# Designing a minibinder for a CpXC domain-containing protein

The target is a CpXC domain-containing protein from *Desulfosarcina*.

Target sequence: MTMIETETIACPACKKKQSVDVYQTINAMENPELVQKLMAGEISVLNCTDCGHVATIHTPLLFNDHRMDLKIQFYPEHLLVENPEYVGNDYLEMLKRMEKFRHDYSLFMPDLNKPRNLLVVFSLDEMRNQIKFRTQLFEMANSETND

Starting binder: MSKYYQPLKPEDSKKIRDLLKELKKLVKKGIITAEEIMEKIRKRLGKIIKGHDLLNEFFSNFENFIKENPGEISAKEALEQIIYFLDFYF

Co-folded model of the target and the binder:
């Protein structure tokens, strides 16, 4: 499901702190309007009330589309450069949770324990390109079955 | 479209997010157990969970796992598994 937290962030231009809504997860079927905002570059945006500066807040983001069985984890490139150990550890912890969940769930609900493909990207442009490409492939495949 | 996906009503999604935010604070303070997390979920989300087959199966099984294995899962681990389930299956 879509996950959002309010963060206190200093404006990069004027250093004034303000509250910004930051997404951790976007569910494309719950919130198709957020997919449009993501494609338009309007997700997790600081609009400074003091100086009018506009900046995108680059934090890890999971995109999930159940219709296409598409899951994309974004890690911002600056975190990969500045702290590659942090990104590697966060990804490894996510993989550990996936395996623990598969193990615990296979005891009770074996049909839910199927492997899921997770795509990893390091820019929001890569995320947008993957969404666009995978959507086009999905629509082409379903159009061919309606002949 | 996934034949197992059952969308949540916006009001139900909001109730779940609000409780998760409260639980995150309690876990960070170290003042809640995994058992107490499941009790809060049952009391506040029970109607929502009962209305969704996948939610009902997950939370019933997870609550039983916690009851049958006391002290084997921390509050932090329990909340992380719940968030993982919601992120990947809803």
């Amino acid at each position: 499901m879509t996950m959002i937290e309010t963060e206190t962030i200093a404006c990069p231009a004027c250093k004034k702190k303000q509250s910004v809504d930051v997404y951790q997860t976007i569910n494309a079927m719950e919130n198709p309007e957020l997919v449009q905002k993501l494609m338009a570059g309007e997700i997790s945006v600081l609009n400074c009330t003091d100086c009018g500066h506009v900046a995108t807040i680059h934090t890890p983001l999971l995109f999930n589309d159940h219709r296409m069985d598409l899951k994309i984890q974004f890690y911002p490139e600056h975190l990969l450069v500045e702290n590659p150990e942090y990104v590697g550890n966060d990804y490894l912890e996510m993989l550990k949770r996936m395996e623990k969940f598969r193990h615990d769930y296979s005891l009770f609900m074996p049909d839910l324990n199927k492997p899921r493909n997770l795509l990893v990207v390091f820019s929001l442009d890569e995320m947008r390109n993957q969404i666009k490409f995978r959507t086009q492939l999905f629509e082409m495949a379903n159009s061919e079955t309606n002949d | 479209m996934s034949k197992y996906y059952q969308p949540l009503k916006p009001e139900d999604s909001k109730k779940i997010r609000d409780l998760l935010k409260e639980l995150k604070k309690l876990v960070k303070k170290g003042i809640i157990t995994a058992e107490e997390i499941m009790e809060k979920i049952r009391k506040r989300l029970g109607k929502i969970i009962k209305g969704h087959d996948l939610l009902n199966e997950f939370f019933s099984n997870f609550e039983n796992f916690i009851k049958e294995n006391p002290g084997e899962i921390s509050a932090k681990e329990a909340l992380e598994q719940i968030i993982y389930f919601l992120d990947f299956y809803f």

Every structure and outcome here is computed rather than measured.

## Helices 3 and 4 and the N-terminal loop

The first candidate is Y89L, in binder helix 4. The tyrosine rests against target F101 and R116 and hydrogen-bonds to the backbone of L112. Predicted affinity goes down, so the starting design remains the running best. Leucine only grazes target H66, the binder shifts, and hydrogen bonds to target M1 and T25 disappear. The large ring probably helps seat the whole helix.

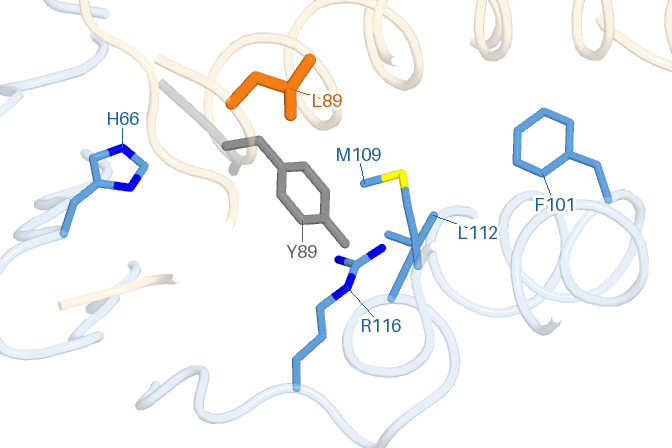
Y89L near target H66, F101, L112 and R116, with the old side chain gray, the new one orange and target residues blue. Throughout, dashed lines are the polar contacts of just the one model drawn; the discussion ignores those that don't recur across predictions.

Next come M1Y and L8M, in the binder's N-terminal loop. Binder M1 touches target M29 and R67, while L8 brushes the target's own M1. The pair seems not to matter for predicted binding and is not kept. Tyrosine retains the same partners and M8 finds no lasting contact, suggesting that both positions tolerate other large, mostly nonpolar residues.

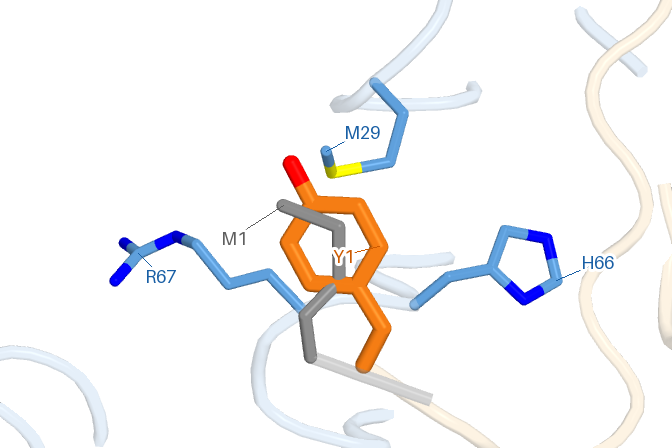
M1Y beside target M29, H66 and R67.

F65N replaces a helix 3 phenylalanine that hardly reaches target F108. This binder is predicted to be tighter and becomes the running best. Asparagine settles against F108, perhaps because a smaller side chain fits more easily beside that ring.

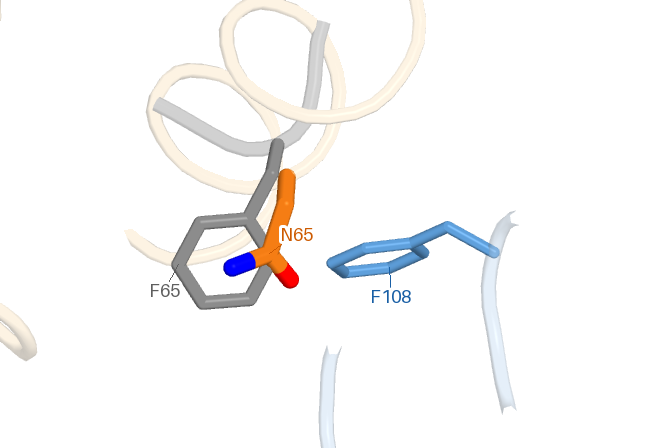
F65N next to target F108.

L8S changes the loop leucine that skims target M1. The prediction is that it is strongly detrimental to binding, and it is dropped. Serine makes no steady contact, and the binder moves, losing K24's salt bridge to target E5 and L86's hold on target M1. Since methionine is tolerated here, nonpolar bulk may help organize the loop.

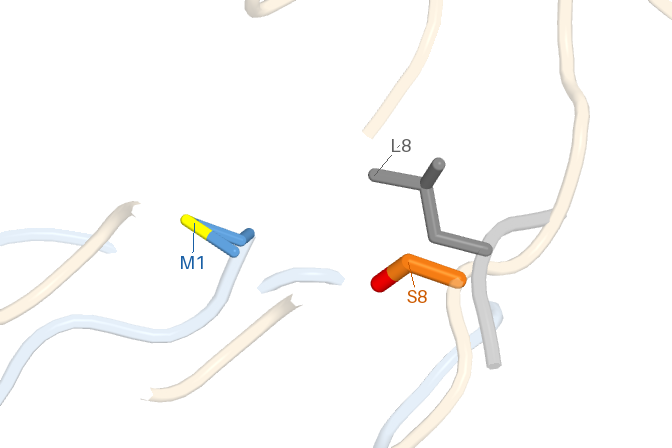
L8S with target M1.

## Along helix 4

L86N alters a leucine that lies against target M1 and M3 and forms a backbone hydrogen bond with that M1. The binder is expected to hold the target less firmly, so leucine stays. Asparagine preserves the backbone bond but loses the packing, presumably because a polar amide is a poor partner for greasy methionines.

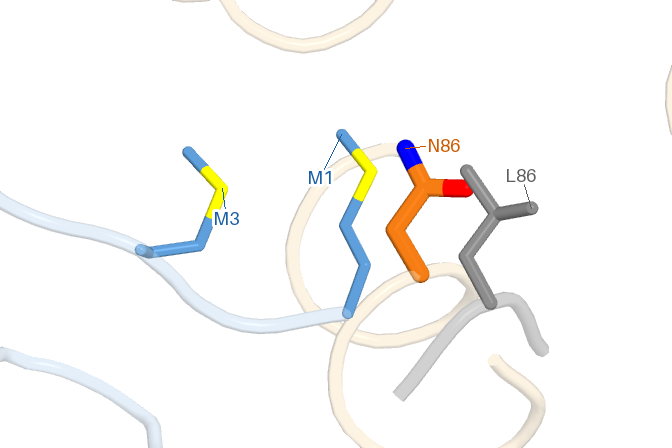
L86N beside target M1 and M3.

F85K puts lysine where a phenylalanine meets target F101 and Y105. With it in place, predicted binding falls sharply, and the candidate is discarded. No reliable binding arrangement emerges. Burying a charge against these aromatic rings is probably costly.

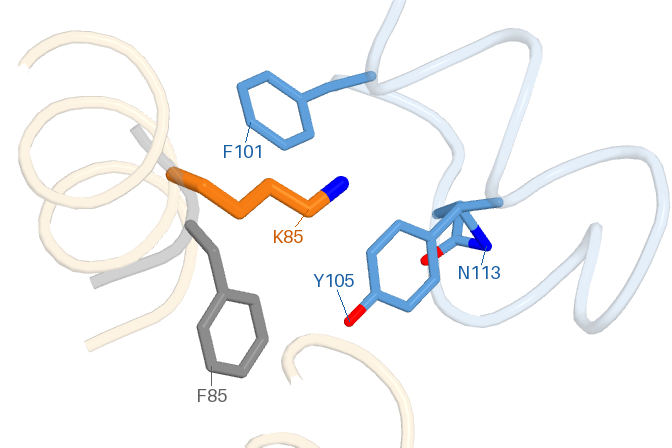
F85K with target F101, Y105 and N113.

D87L replaces an aspartate that hydrogen-bonds to target T25, touches T25 and L62, and bonds to N64 through its backbone. Computed affinity goes far down, so aspartate remains. Leucine keeps the backbone bond and contacts target M3 and T25, but cannot hydrogen-bond to the threonine, and binder F88 loses target L62. The polar link may help align the helix end.

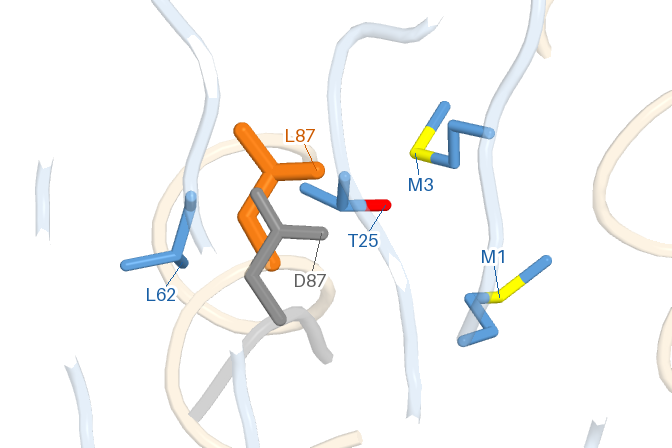
D87L among target M1, M3, T25 and L62.

Y84I changes a tyrosine nestled against target M98 and F101. It seems to make little difference to modelled binding and is not carried forward. Isoleucine contacts target R97 and F101, suggesting that a nonpolar side chain can serve here without a ring.

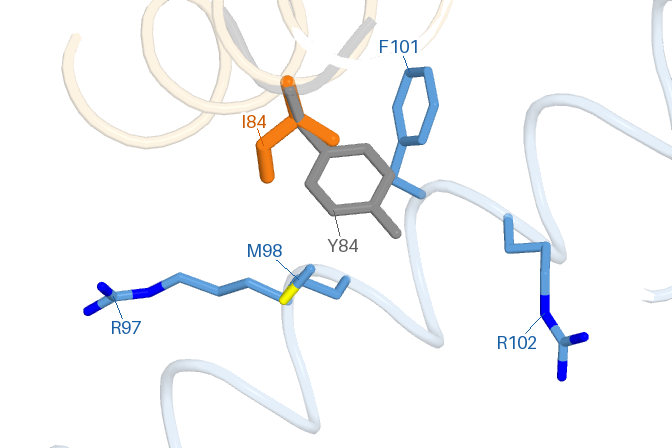
Y84I near target R97, M98, F101 and R102.

## Around the target's M1, M29 and E30

S13M lengthens a helix 1 serine that only just reaches target M1 and E30. The binder is predicted to be looser than the running best and is set aside. Methionine does pack against both residues, but crowding a charged glutamate with a nonpolar group may cost more than the contact earns.

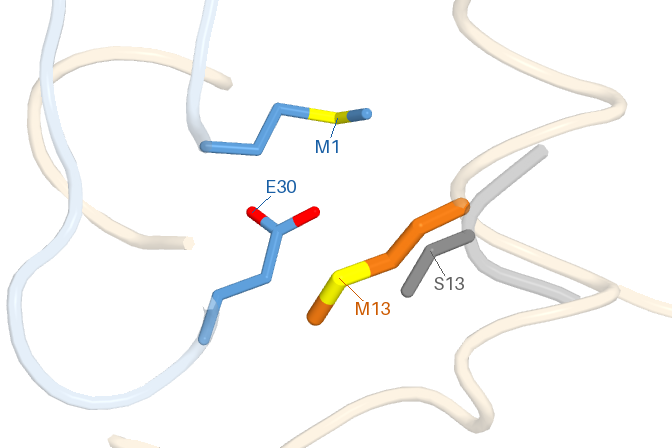
S13M beside target M1 and E30.

R17Y and Y84D come together. In helix 1, R17 touches target M1, hydrogen-bonds to the T2 backbone and forms a salt bridge with E30; binder Y84 sits against target M98 and F101. The pair is predicted to be highly detrimental to binding and is rejected. The binder cannot be placed with confidence. Losing the arginine, putting a charge in a nonpolar patch, or both could be responsible.

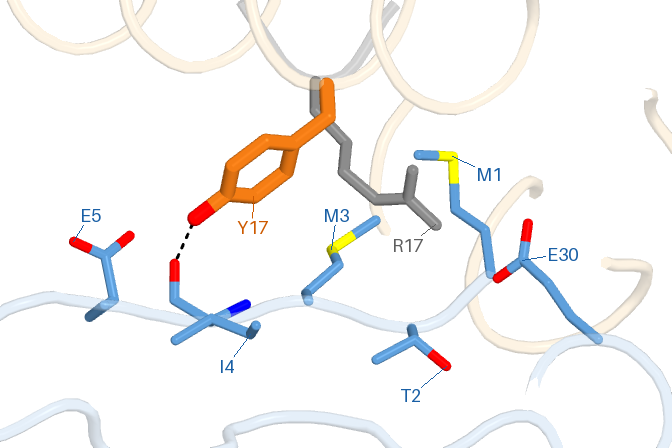
R17Y with target M1, T2, M3 and E30.

Y5F and Q81P change a loop tyrosine lying on target M29 and H66 and a helix 4 glutamine that grazes target F101. The modelled hold on the target is less firm, and neither is kept. F5 retains H66 but loses M29, P81 still grazes F101, and binder S2 loses its backbone bond to H66. Proline may disturb the helix, though its effect cannot be separated from that of the missing hydroxyl.

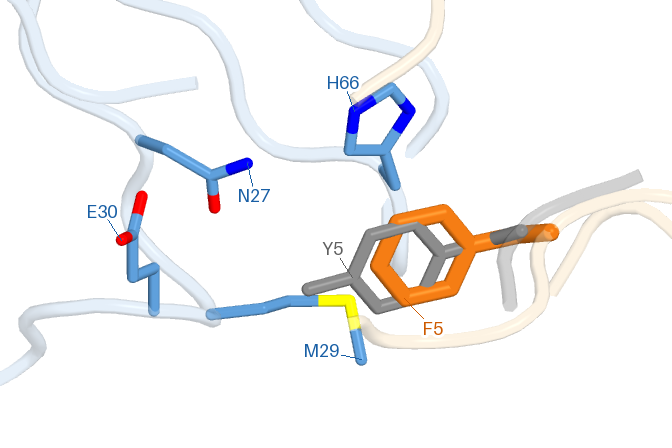
Y5F near target N27, M29, E30 and H66.

Y4A trims a loop tyrosine that contacts target D111 and L112 and hydrogen-bonds to the D111 backbone. Predicted binding rises, and Y4A joins F65N in the running best. Alanine has no stable target contact, but binder P7 now meets target M29 and E30, and binder S13 hydrogen-bonds to E30. Meanwhile, binder M1 and S2 lose contacts. Removing the ring may let the loop settle more favorably.

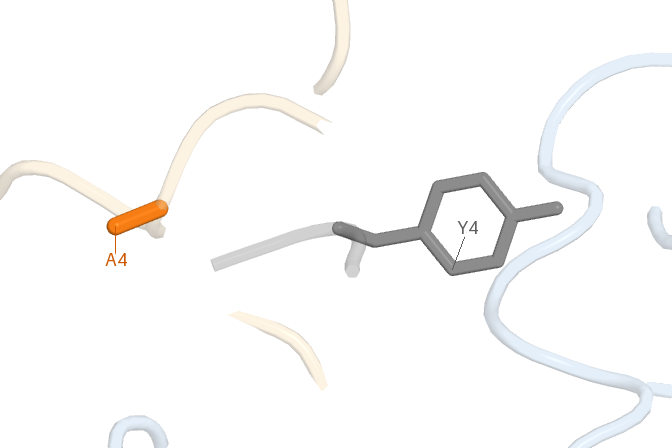
Y4A, with the old binder laid onto the new pose and no target residue close enough to draw.

## Charged side chains and the binder's loop

K24M in helix 1 and E77Q in helix 4 replace residues that form salt bridges with target E5 and R97, respectively. Predicted affinity goes down, so both charges stay. Neither new side chain keeps a steady target contact. Lost charge pairing is the likely cause, although either bridge could account for it.

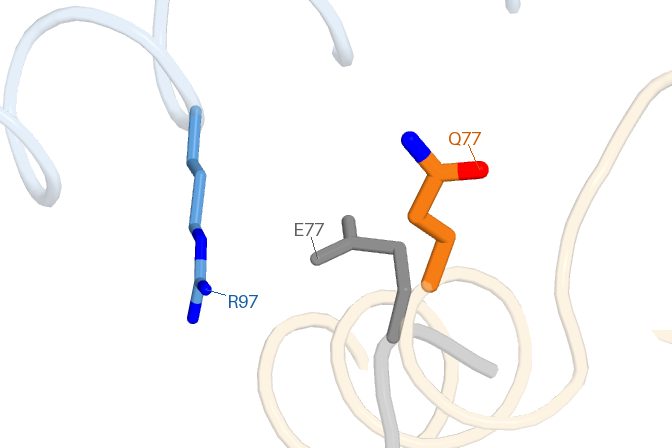
E77Q with target R97.

P7I replaces the loop proline now resting on target M29 and E30. It seems to hurt predicted binding and is dropped. Isoleucine retains only M29, and contacts change elsewhere, including the loss of binder F90's backbone bond to target H66. Proline's rigidity may keep the loop in a useful shape.

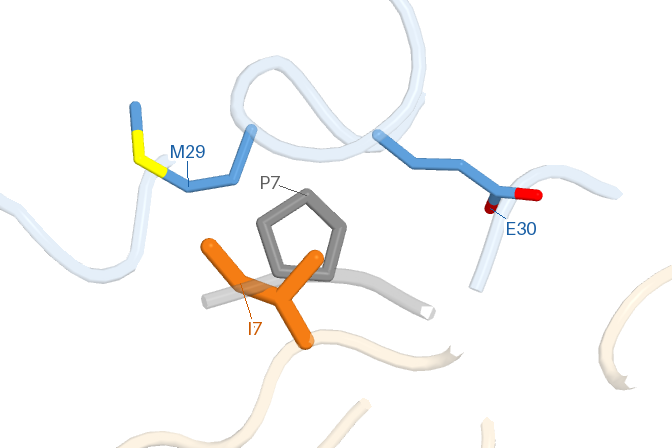
P7I beside target M29 and E30.

E57I changes a helix 3 glutamate that leans on target M109. The binder is expected to be looser than the running best, which stands. Isoleucine reaches target F108 as well as M109, but the contacts recently gained by binder P7 and S13 vanish. Better local packing may come at the expense of the fit elsewhere.

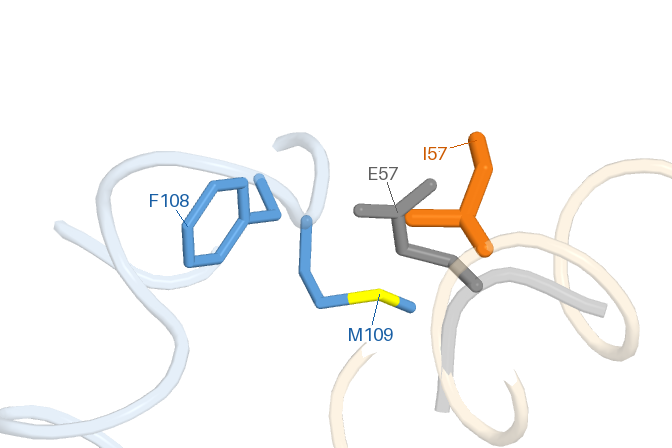
E57I next to target F108 and M109.

## The target's aromatic patch and N-terminal region

Y84F is paired with F90V. Binder Y84 now contacts target R97, M98 and F101 and hydrogen-bonds to the M98 backbone. The binder's terminal F90 touches target M1 and bonds through its backbone to target N27 and H66. The pair is predicted to benefit binding, and both enter the running best. F84 keeps its packing partners without the hydrogen bond, V90 retains only the N27 bond, and binder L8 closes onto target M1. The hydroxyl and terminal ring appear dispensable, but neither substitution can be credited alone.

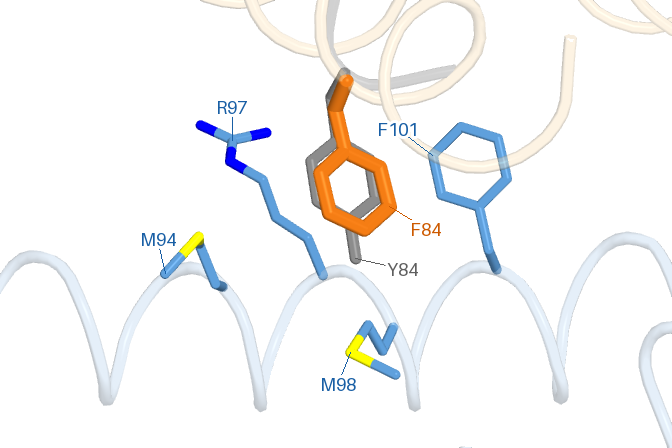
Y84F among target M94, R97, M98 and F101.

Y5W and F58N both replace aromatics. Binder Y5 hydrogen-bonds to target N27 and touches M29 and H66, while F58 in helix 3 lies against target F101 and Y105. Together they seem to hurt predicted binding badly and are discarded. No dependable complex emerges. Tryptophan may be too bulky for its site, or asparagine may leave the target's rings poorly covered.

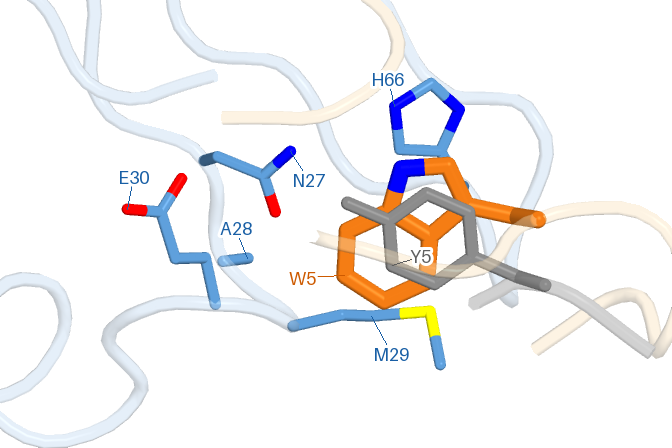
Y5W, laid onto the earlier design's pose, near target N27, M29, E30 and H66.

R17F is combined with E57D. Binder R17 now contacts target M1 and M3 and hydrogen-bonds to the T2 backbone, and E57 still meets target M109. With both in place, computed binding falls, and the running best is unchanged. F17 lies along target M1, M3 and I4 without the hydrogen bond, D57 keeps M109, and binder L86 loses target M3. The missing bond may matter, but so may the shorter acid.

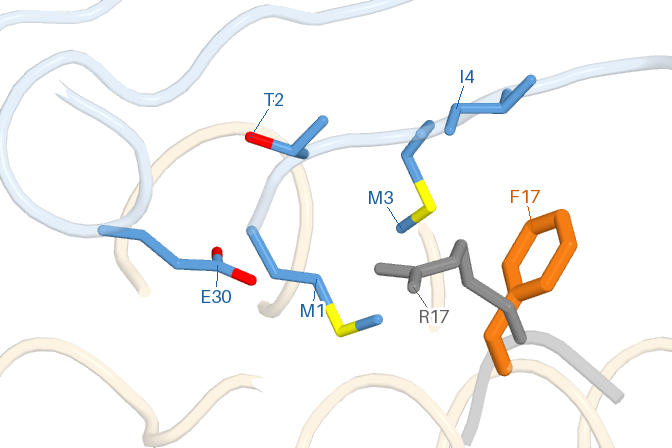
R17F beside target M1, T2, M3, I4 and E30.

## What this target wants from a binder

The overall best design carries Y4A, F65N, Y84F and F90V. It is predicted to bind far better than the start, with a confidently modelled interface.

Final binder: MSKAYQPLKPEDSKKIRDLLKELKKLVKKGIITAEEIMEKIRKRLGKIIKGHDLLNEFFSNFENNIKENPGEISAKEALEQIIFFLDFYV

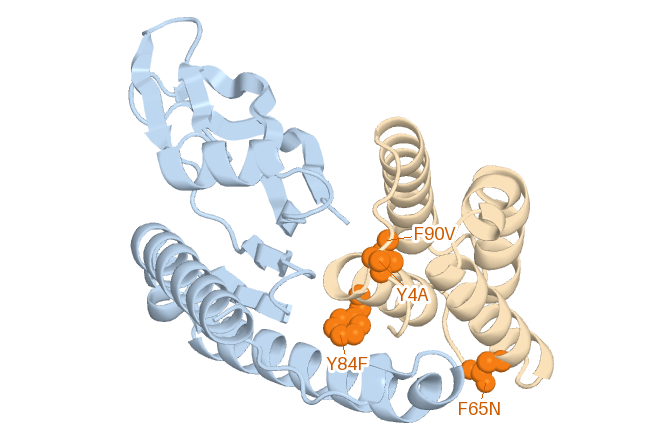
The final complex, with the target pale blue, the binder pale orange and side chains that differ from the start as orange spheres.

The predictions favor an interface built on binder helix 4. Position 84 suits a nonpolar side chain, and aromatic F85 and Y89 cover target F101. Binder L86 fits target M1 and M3, while D87 supplies a hydrogen bond to target T25. Binder F88 is also closely engaged, though never varied.

Elsewhere on the binder, they favor alanine at 4, proline at 7, nonpolar bulk at 8, a small polar residue at 13, glutamate at 57 and asparagine at 65. Keeping Y5, R17, F58 and the salt-bridging K24 and E77 also looks sensible, although that evidence comes only from paired substitutions.

They argue against putting charged or polar groups on the target's aromatic patch at position 85 or its methionines at position 86, and against trading polar residues for greasy ones at 13, 57 and 87. On this surface, extra contact at one position does not guarantee better predicted binding.